# Redesigning a minibinder against a YCII-related domain-containing protein

The target was a YCII-related domain-containing protein from Solirubrobacterales bacterium.

Target sequence: MTEPVVHHCLFYDYVEDVVDKRAPFRAGHLALARAWKENGRIVMAGALGSPPHGALFIFRVDDPAQVEEFVAADPYVAGEIVTEHRIVPWNVVI

Starting binder: GENFYNFDFAAFLKSPVAKKIRKKAKSKKEAKRELAKQIILNEAPVGMFINGKKFPSREEFLKMSPEEQERVLEKLEEFLKKNPY

Predicted starting complex, target first:
């Protein structure tokens, strides 16, 4: 019997010209995301759109406060690359 | 933890965030201190290398004694002194 695994989606909206503007913050942002993937809290993450206008991160965490911890630590947020974020519970059925 | 990344100091100094800090500062000395704080508190989700020298993560920095925190900030200020903006 498999226990359901709690997931949350984090959506970012990016500033205009994000590809140029993110440059000073991108290495730190990716290092954070990789650390969270390595410890099992992020399942996968990626940019939305071509060119990108946002991002989606799939978290496997019980408490959405952990997603807010990621947001608070993210160089993209402190660097004003992210204009808005949303955390949405994700009820996995398949 | 054990993860580190290479912080691009020159690129950070050109960012709008760094420019806003410099505009608000009352002196070049205040600007350097505020920029150093911005780096360690907001750009160090894991440990950093800055020109080959190791710096702690934000979490590690916050656990340090006030004396050790001051030494970290002073080291960052030395990089700011060497890279005028």

Every structure here, and every verdict on whether a change helped, hurt or preserved binding, was computed rather than measured.

## Round 1: F4→L, N42→A, E43→Y and P45→S

The binder's N42 rested against target A78, E43 against F25, and P45 against L32, A73 and P75. F4 had no stable partner. With all four changes, predicted engagement stayed about the same, so the starting design remained the parent, the best design so far.

Y43 added target P75 and A78, S45 hydrogen-bonded to the A73 backbone, and binder V46 met target A31. But S45 gave up L32 and P75, A42 only grazed the surface, and L4 stayed clear. Gains and losses may have cancelled.

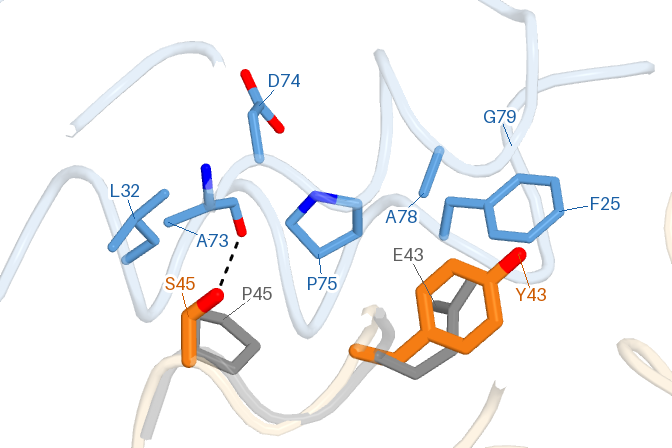
P45→S and E43→Y near target F25, L32, A73 and P75, with old side chains gray, new ones orange and target residues blue. Here and below, any dashes link polar atoms that lie close in one sampled model; the discussion ignores those that don't recur across predictions.

## Round 2: Y5→L, V17→K, N42→Y and E43→W

Binder Y5 lay across target A27, G28 and A31, while V17 met G79 and E80. N42 touched target A78, and E43 touched F25. Compared with the parent, the variant was predicted to bind far more loosely and was dropped.

No reliable binding arrangement emerged, so the loss could not be traced to any one change.

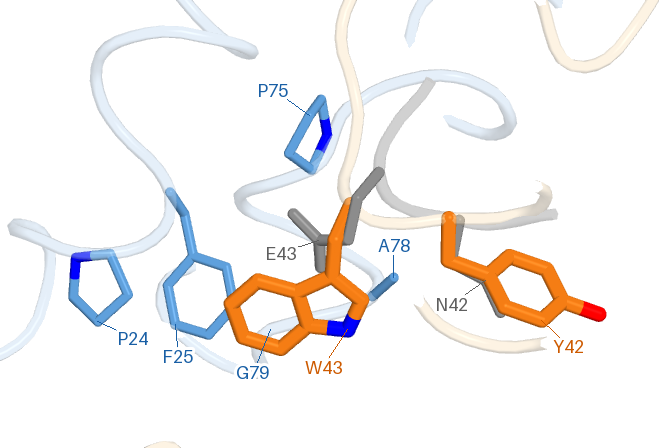
E43→W and N42→Y, overlaid on the parent's pose, near target F25, P75 and A78.

## Round 3: N42→T

N42, in the binder's third helix, sat against target A78. With threonine there, predicted binding was much weaker, and the parent stayed.

The variant could not be placed on the target with confidence. Threonine branches close to the backbone, which may have been awkward in this parent, but there were no contacts to confirm that.

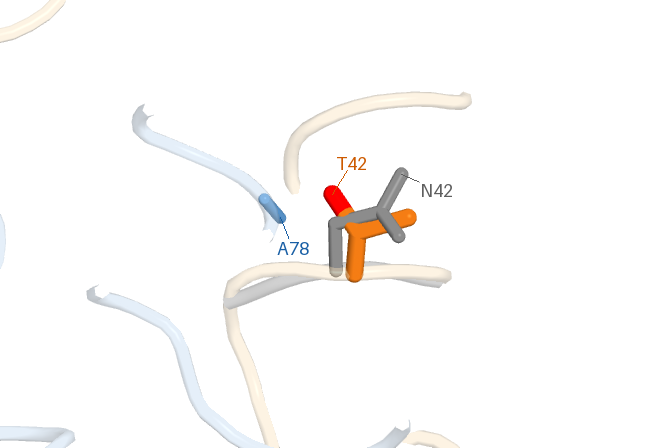
N42→T beside target A78.

## Round 4: P45→L

P45, in a binder loop, nestled against target L32, A73 and P75. Leucine appeared highly detrimental to predicted binding and was rejected.

The modelled complex was too uncertain to read. Both residues are nonpolar, but proline is compact and restrains the backbone, so the loop may have needed that shape.

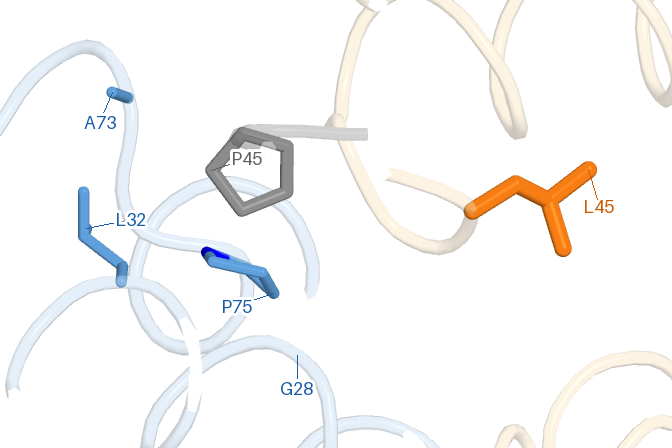
P45→L, overlaid on the parent's pose, near target G28, L32, A73 and P75.

## Round 5: Y5→L

Y5, on the binder's first strand, covered target A27, G28 and A31. In the leucine variant, predicted recognition was far poorer, and the change was discarded.

Again there was no dependable pose. Glycine and alanines leave a shallow patch on a helix, which a flat ring probably covered better than a branched side chain could. This change might by itself account for round 2.

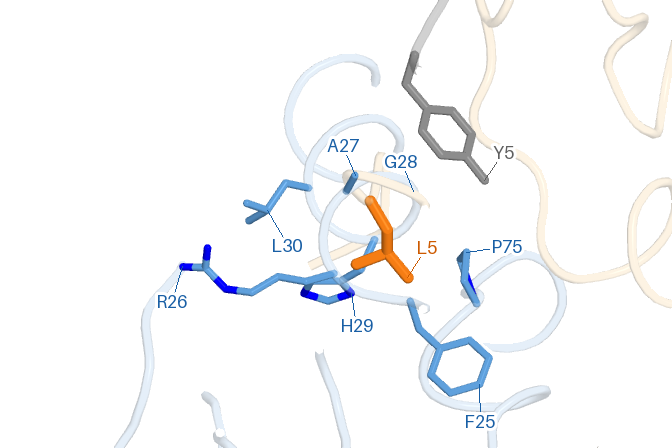
Y5→L, overlaid on the parent's pose, near target A27 and G28.

## Round 6: E43→Q

The binder's loop residue E43 leaned on target F25. Once it became glutamine, predicted engagement was greatly enhanced, and this variant became the parent.

Q43 kept target F25 and also reached P75. Glutamine is about the size of glutamate but uncharged, so it probably paid less to shed water against these nonpolar rings.

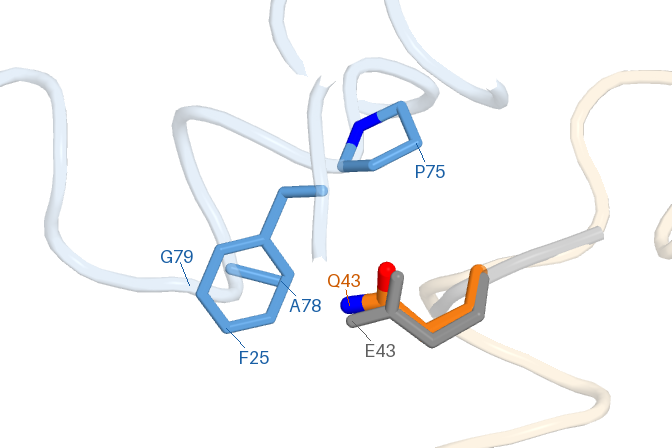
E43→Q near target F25, P75, A78 and G79.

## Round 7: Y5→M, K20→E, Q38→L and E59→D

Binder Y5 covered target A27, G28 and A31, and K20 formed a salt bridge with E80. Q38 brushed target A78, while E59 sat near the like-charged E69. Against the parent, the set produced far looser modelled binding and was dropped.

M5 lost target A31, E20 lost the salt bridge, and binder S15 left target P24. L38 still only brushed A78, and D59 kept the like-charge pairing. New contacts elsewhere, including a hydrogen bond from binder N42 to the target's A72 backbone, did not compensate. Losing the ring and reversing the charge were both plausible causes.

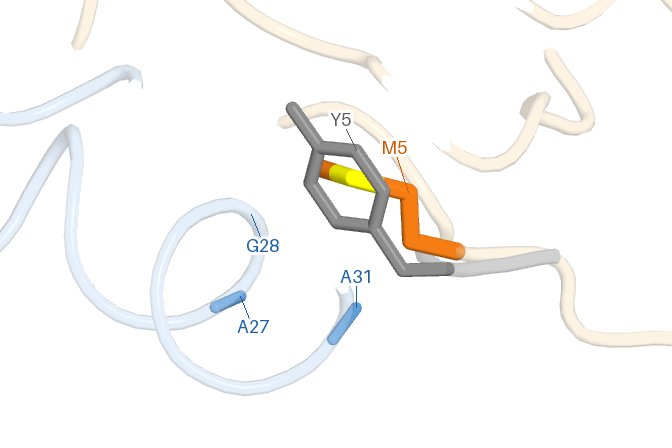
Y5→M beside target A27, G28 and A31.

## Round 8: Q43→V

Binder Q43 spanned target F25 and P75. With valine instead, the binder was predicted to hold the target much more weakly, so glutamine stayed.

No trustworthy pose was found. Removing charge was evidently not enough here, and short, branched valine may have lacked the reach of glutamine.

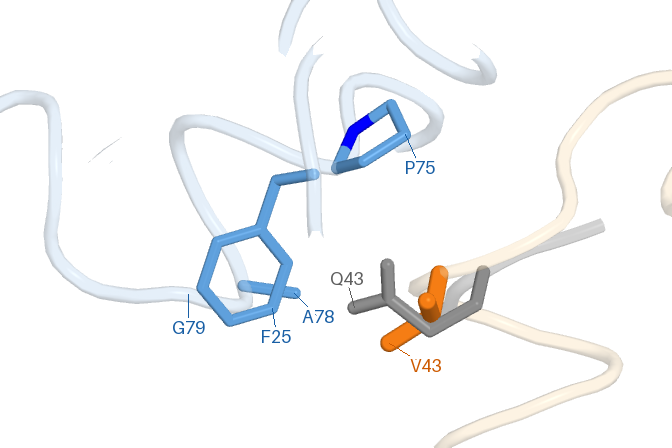
Q43→V near target F25 and P75.

## Round 9: A11→Y, S15→N, Q38→L and E59→V

Binder A11 touched target P24, and S15 touched both P24 and F25. Q38 skimmed target A78, and E59 lay near E69. The combination looked severely detrimental to computed binding and was set aside.

The complex had no well-defined arrangement. Two larger side chains could have crowded target P24, but neither was tested alone.

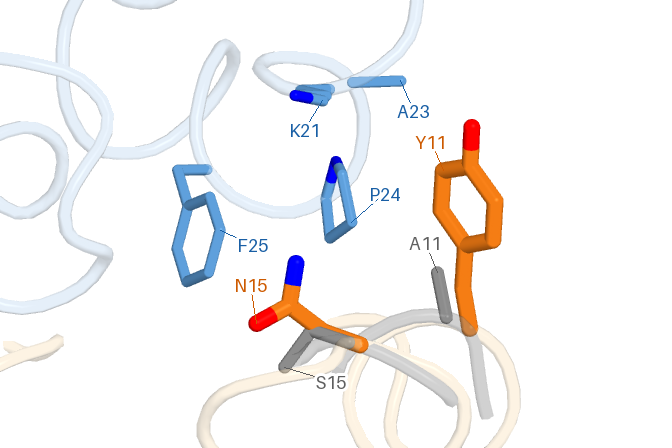
S15→N and A11→Y near target A23, P24 and F25.

## Round 10: V17→K

V17, in the binder's second helix, rested on target G79 and E80. In the lysine variant, predicted recognition was much poorer, and valine was retained.

K17 did form a salt bridge with target E80, but lost valine's packing. Binder K20 already paired with E80 in the parent, so another positive charge probably offered too little to replace that snug fit.

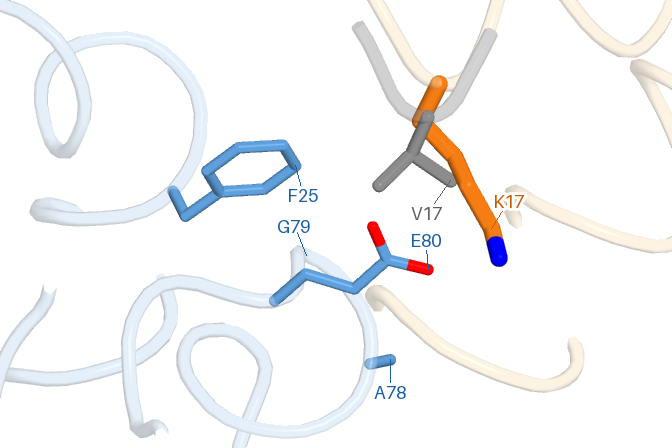
V17→K near target F25, G79 and E80.

## Round 11: N3→L

N3, on the binder's first strand, only grazed target A35 and E38. With leucine in its place, predicted engagement was essentially preserved, and the parent was unchanged.

L3 settled against target A35, but this small nonpolar contact apparently added little.

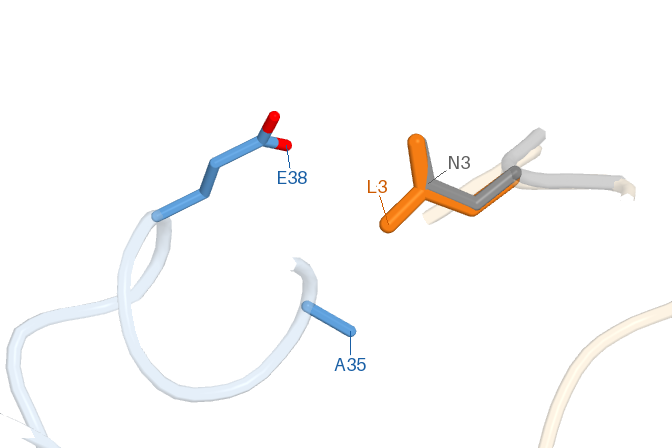
N3→L near target A35 and E38.

## Round 12: N42→T

Binder N42 still sat against target A78, now with Q43 as its neighbor. Compared with this parent, threonine produced tighter predicted binding and was carried forward.

T42 also rested on target A78, where its methyl group may have suited alanine. The same change had been very costly in round 3, when the parent differed only in having E43. Its value thus seemed to depend on its neighbor, though the contacts did not show why.

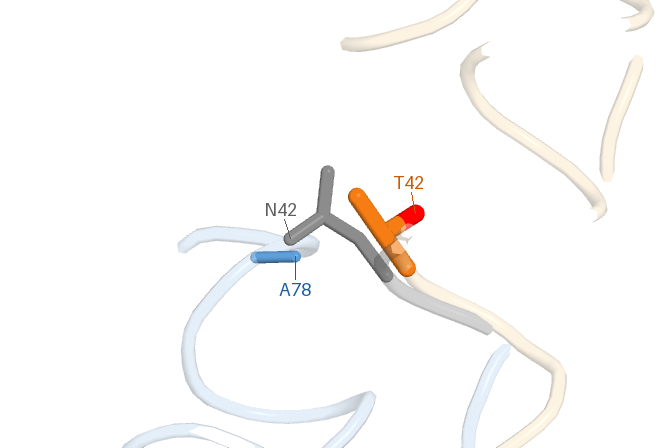
N42→T next to target A78.

## Round 13: P45→S

In this parent, binder P45 met target L32 and P75. With serine, the binder was predicted to bind more loosely, so proline stayed.

As in round 1, S45 hydrogen-bonded to the target's A73 backbone and left L32 and P75. Binder N3 and V46 picked up target A35 and A31. These gains probably fell short of replacing proline's fit and rigidity, a cost that the companion changes in round 1 may have masked.

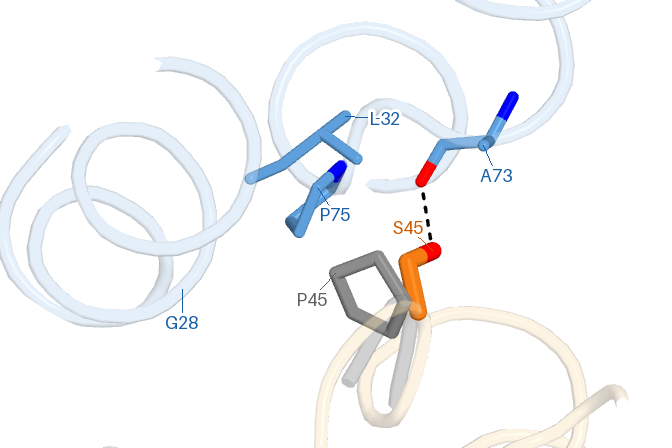
P45→S near target L32, A73 and P75.

## Round 14: N6→E

N6, on the binder's first strand, made only glancing contact with target A27. Glutamate appeared inconsequential for predicted binding and was not adopted in this round.

E6 was just as marginal, which probably left its charge with little to influence.

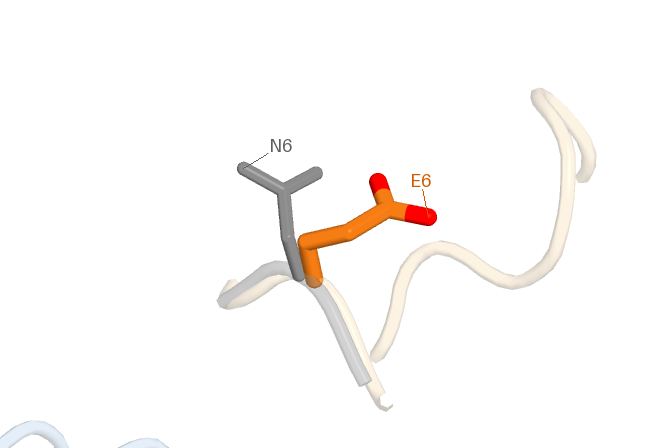
N6→E, with no target residue close enough to draw.

## Round 15: A11→L, K28→P, Q38→F and E59→A

Binder A11 touched target P24, and E59 remained near the like-charged E69. K28 and Q38 had no lasting target contact in this parent. In the variant, predicted recognition was better, and all four changes passed into the new parent.

L11 reached target A23 as well as P24, and F38 settled on A78. A59 removed a possible repulsion, while P28 stayed off the target. Broader nonpolar contact and charge relief could both have helped, but the credit could not be divided.

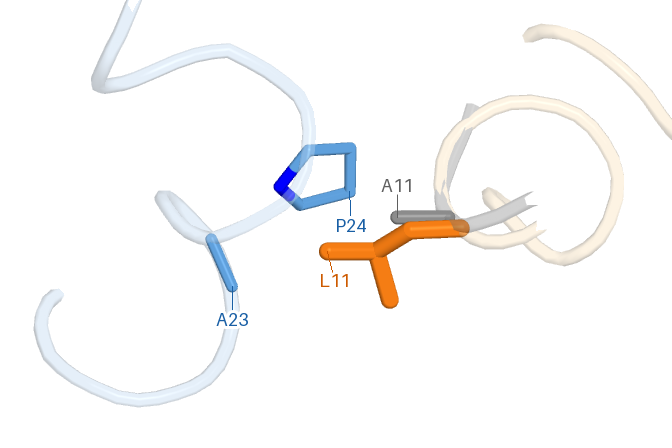
A11→L beside target A23 and P24.

## Round 16: F12→W

F12, in the binder's first helix, lay against target F25. With tryptophan there, predicted engagement was about the same, and the parent kept phenylalanine.

W12 held on to target F25, but binder Q43 lost touch with it. The larger ring may simply have traded one contact for another.

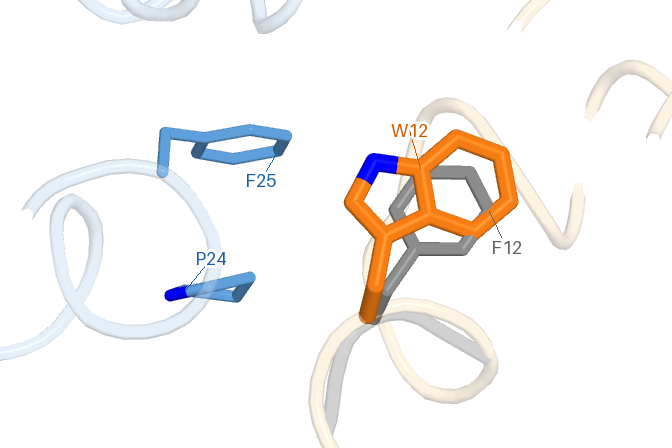
F12→W near target P24 and F25.

## Round 17: Y5→F, S15→A, V17→T and P45→E

Binder Y5 covered target A27, G28 and A31, and S15 touched P24 and F25. V17 met target G79 and E80, while P45 met L32 and P75. Relative to the parent, the set gave far looser predicted binding and was rejected.

F5 and T17 kept their predecessors' partners, A15 lost target P24, and E45 exchanged P75 for A73. Binder V46 gained target A31. A charge beside the nonpolar L32 was a reasonable suspect, given the other results at position 45, but it was not isolated.

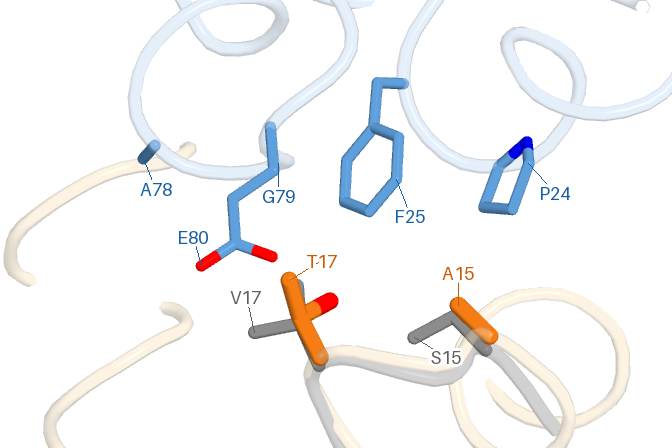
V17→T and S15→A near target P24, F25, G79 and E80.

## Round 18: N6→E, F9→L, R22→I and K53→E

Binder N6 just brushed target A27, and F9, R22 and K53 had no persistent target contacts. With these four changes, the binder was predicted to bind more tightly, and all were kept.

E6 still only brushed A27 and the others stayed off the target, so the contacts did not explain the gain. N6→E alone had been neutral in an earlier parent. An indirect effect through the binder's fold or overall charge was possible.

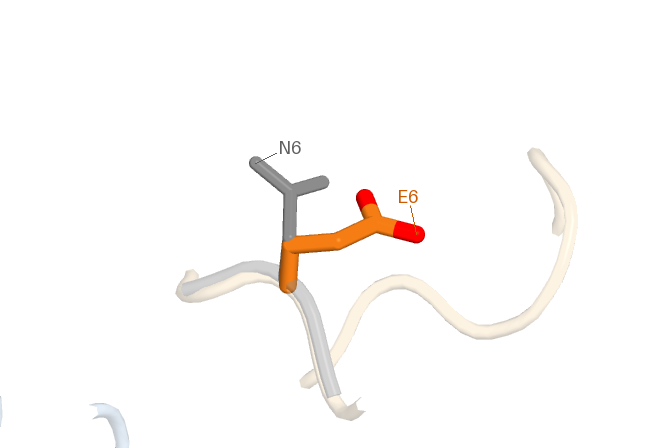
N6→E, shown without target residues because none lies close enough.

## What the predictions favor against this target

The best design came from round 18. It had a confidently modelled interface and was predicted to bind far better than the start. It carried N6→E, F9→L, A11→L, R22→I, K28→P, Q38→F, N42→T, E43→Q, K53→E and E59→A.

Final binder: GENFYEFDLALFLKSPVAKKIIKKAKSPKEAKRELAKFIILTQAPVGMFINGEKFPSRAEFLKMSPEEQERVLEKLEEFLKKNPY

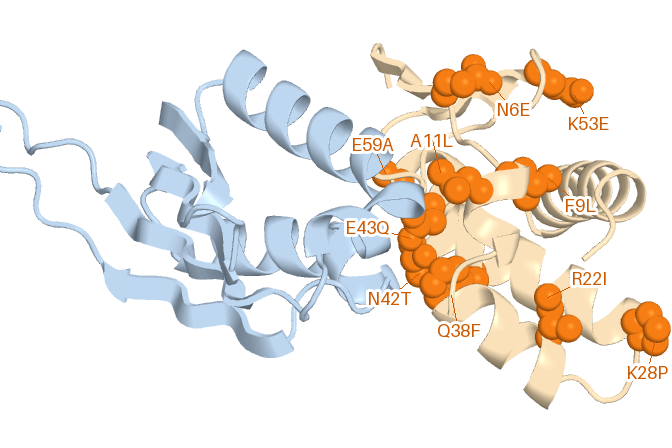
The whole final complex, with the target pale blue, the binder pale orange and side chains that differ from the start as orange spheres.

The predictions favored close, mostly nonpolar packing. Binder Y5 covered the shallow target patch of A27, G28 and A31, and compact P45 fitted against L32 and P75. Target F25 gathered an aromatic ring at binder position 12, the small S15, V17, and the long, neutral Q43, which gave the clearest single gain. V17 also rested on target G79 and E80, where K20 supplied a salt bridge.

Threonine at binder position 42 suited target A78, with Q43 beside it but not with E43. Larger nonpolar residues at 11 and 38, meeting target A23, P24 and A78, were favored as part of a group, as was removing the acid at 59, near target E69.

The predictions argued against leucine at binder position 5, lysine at 17, glutamate or valine at 43, and leucine or serine at 45. Above all, they discouraged giving up good packing for a new hydrogen bond or salt bridge.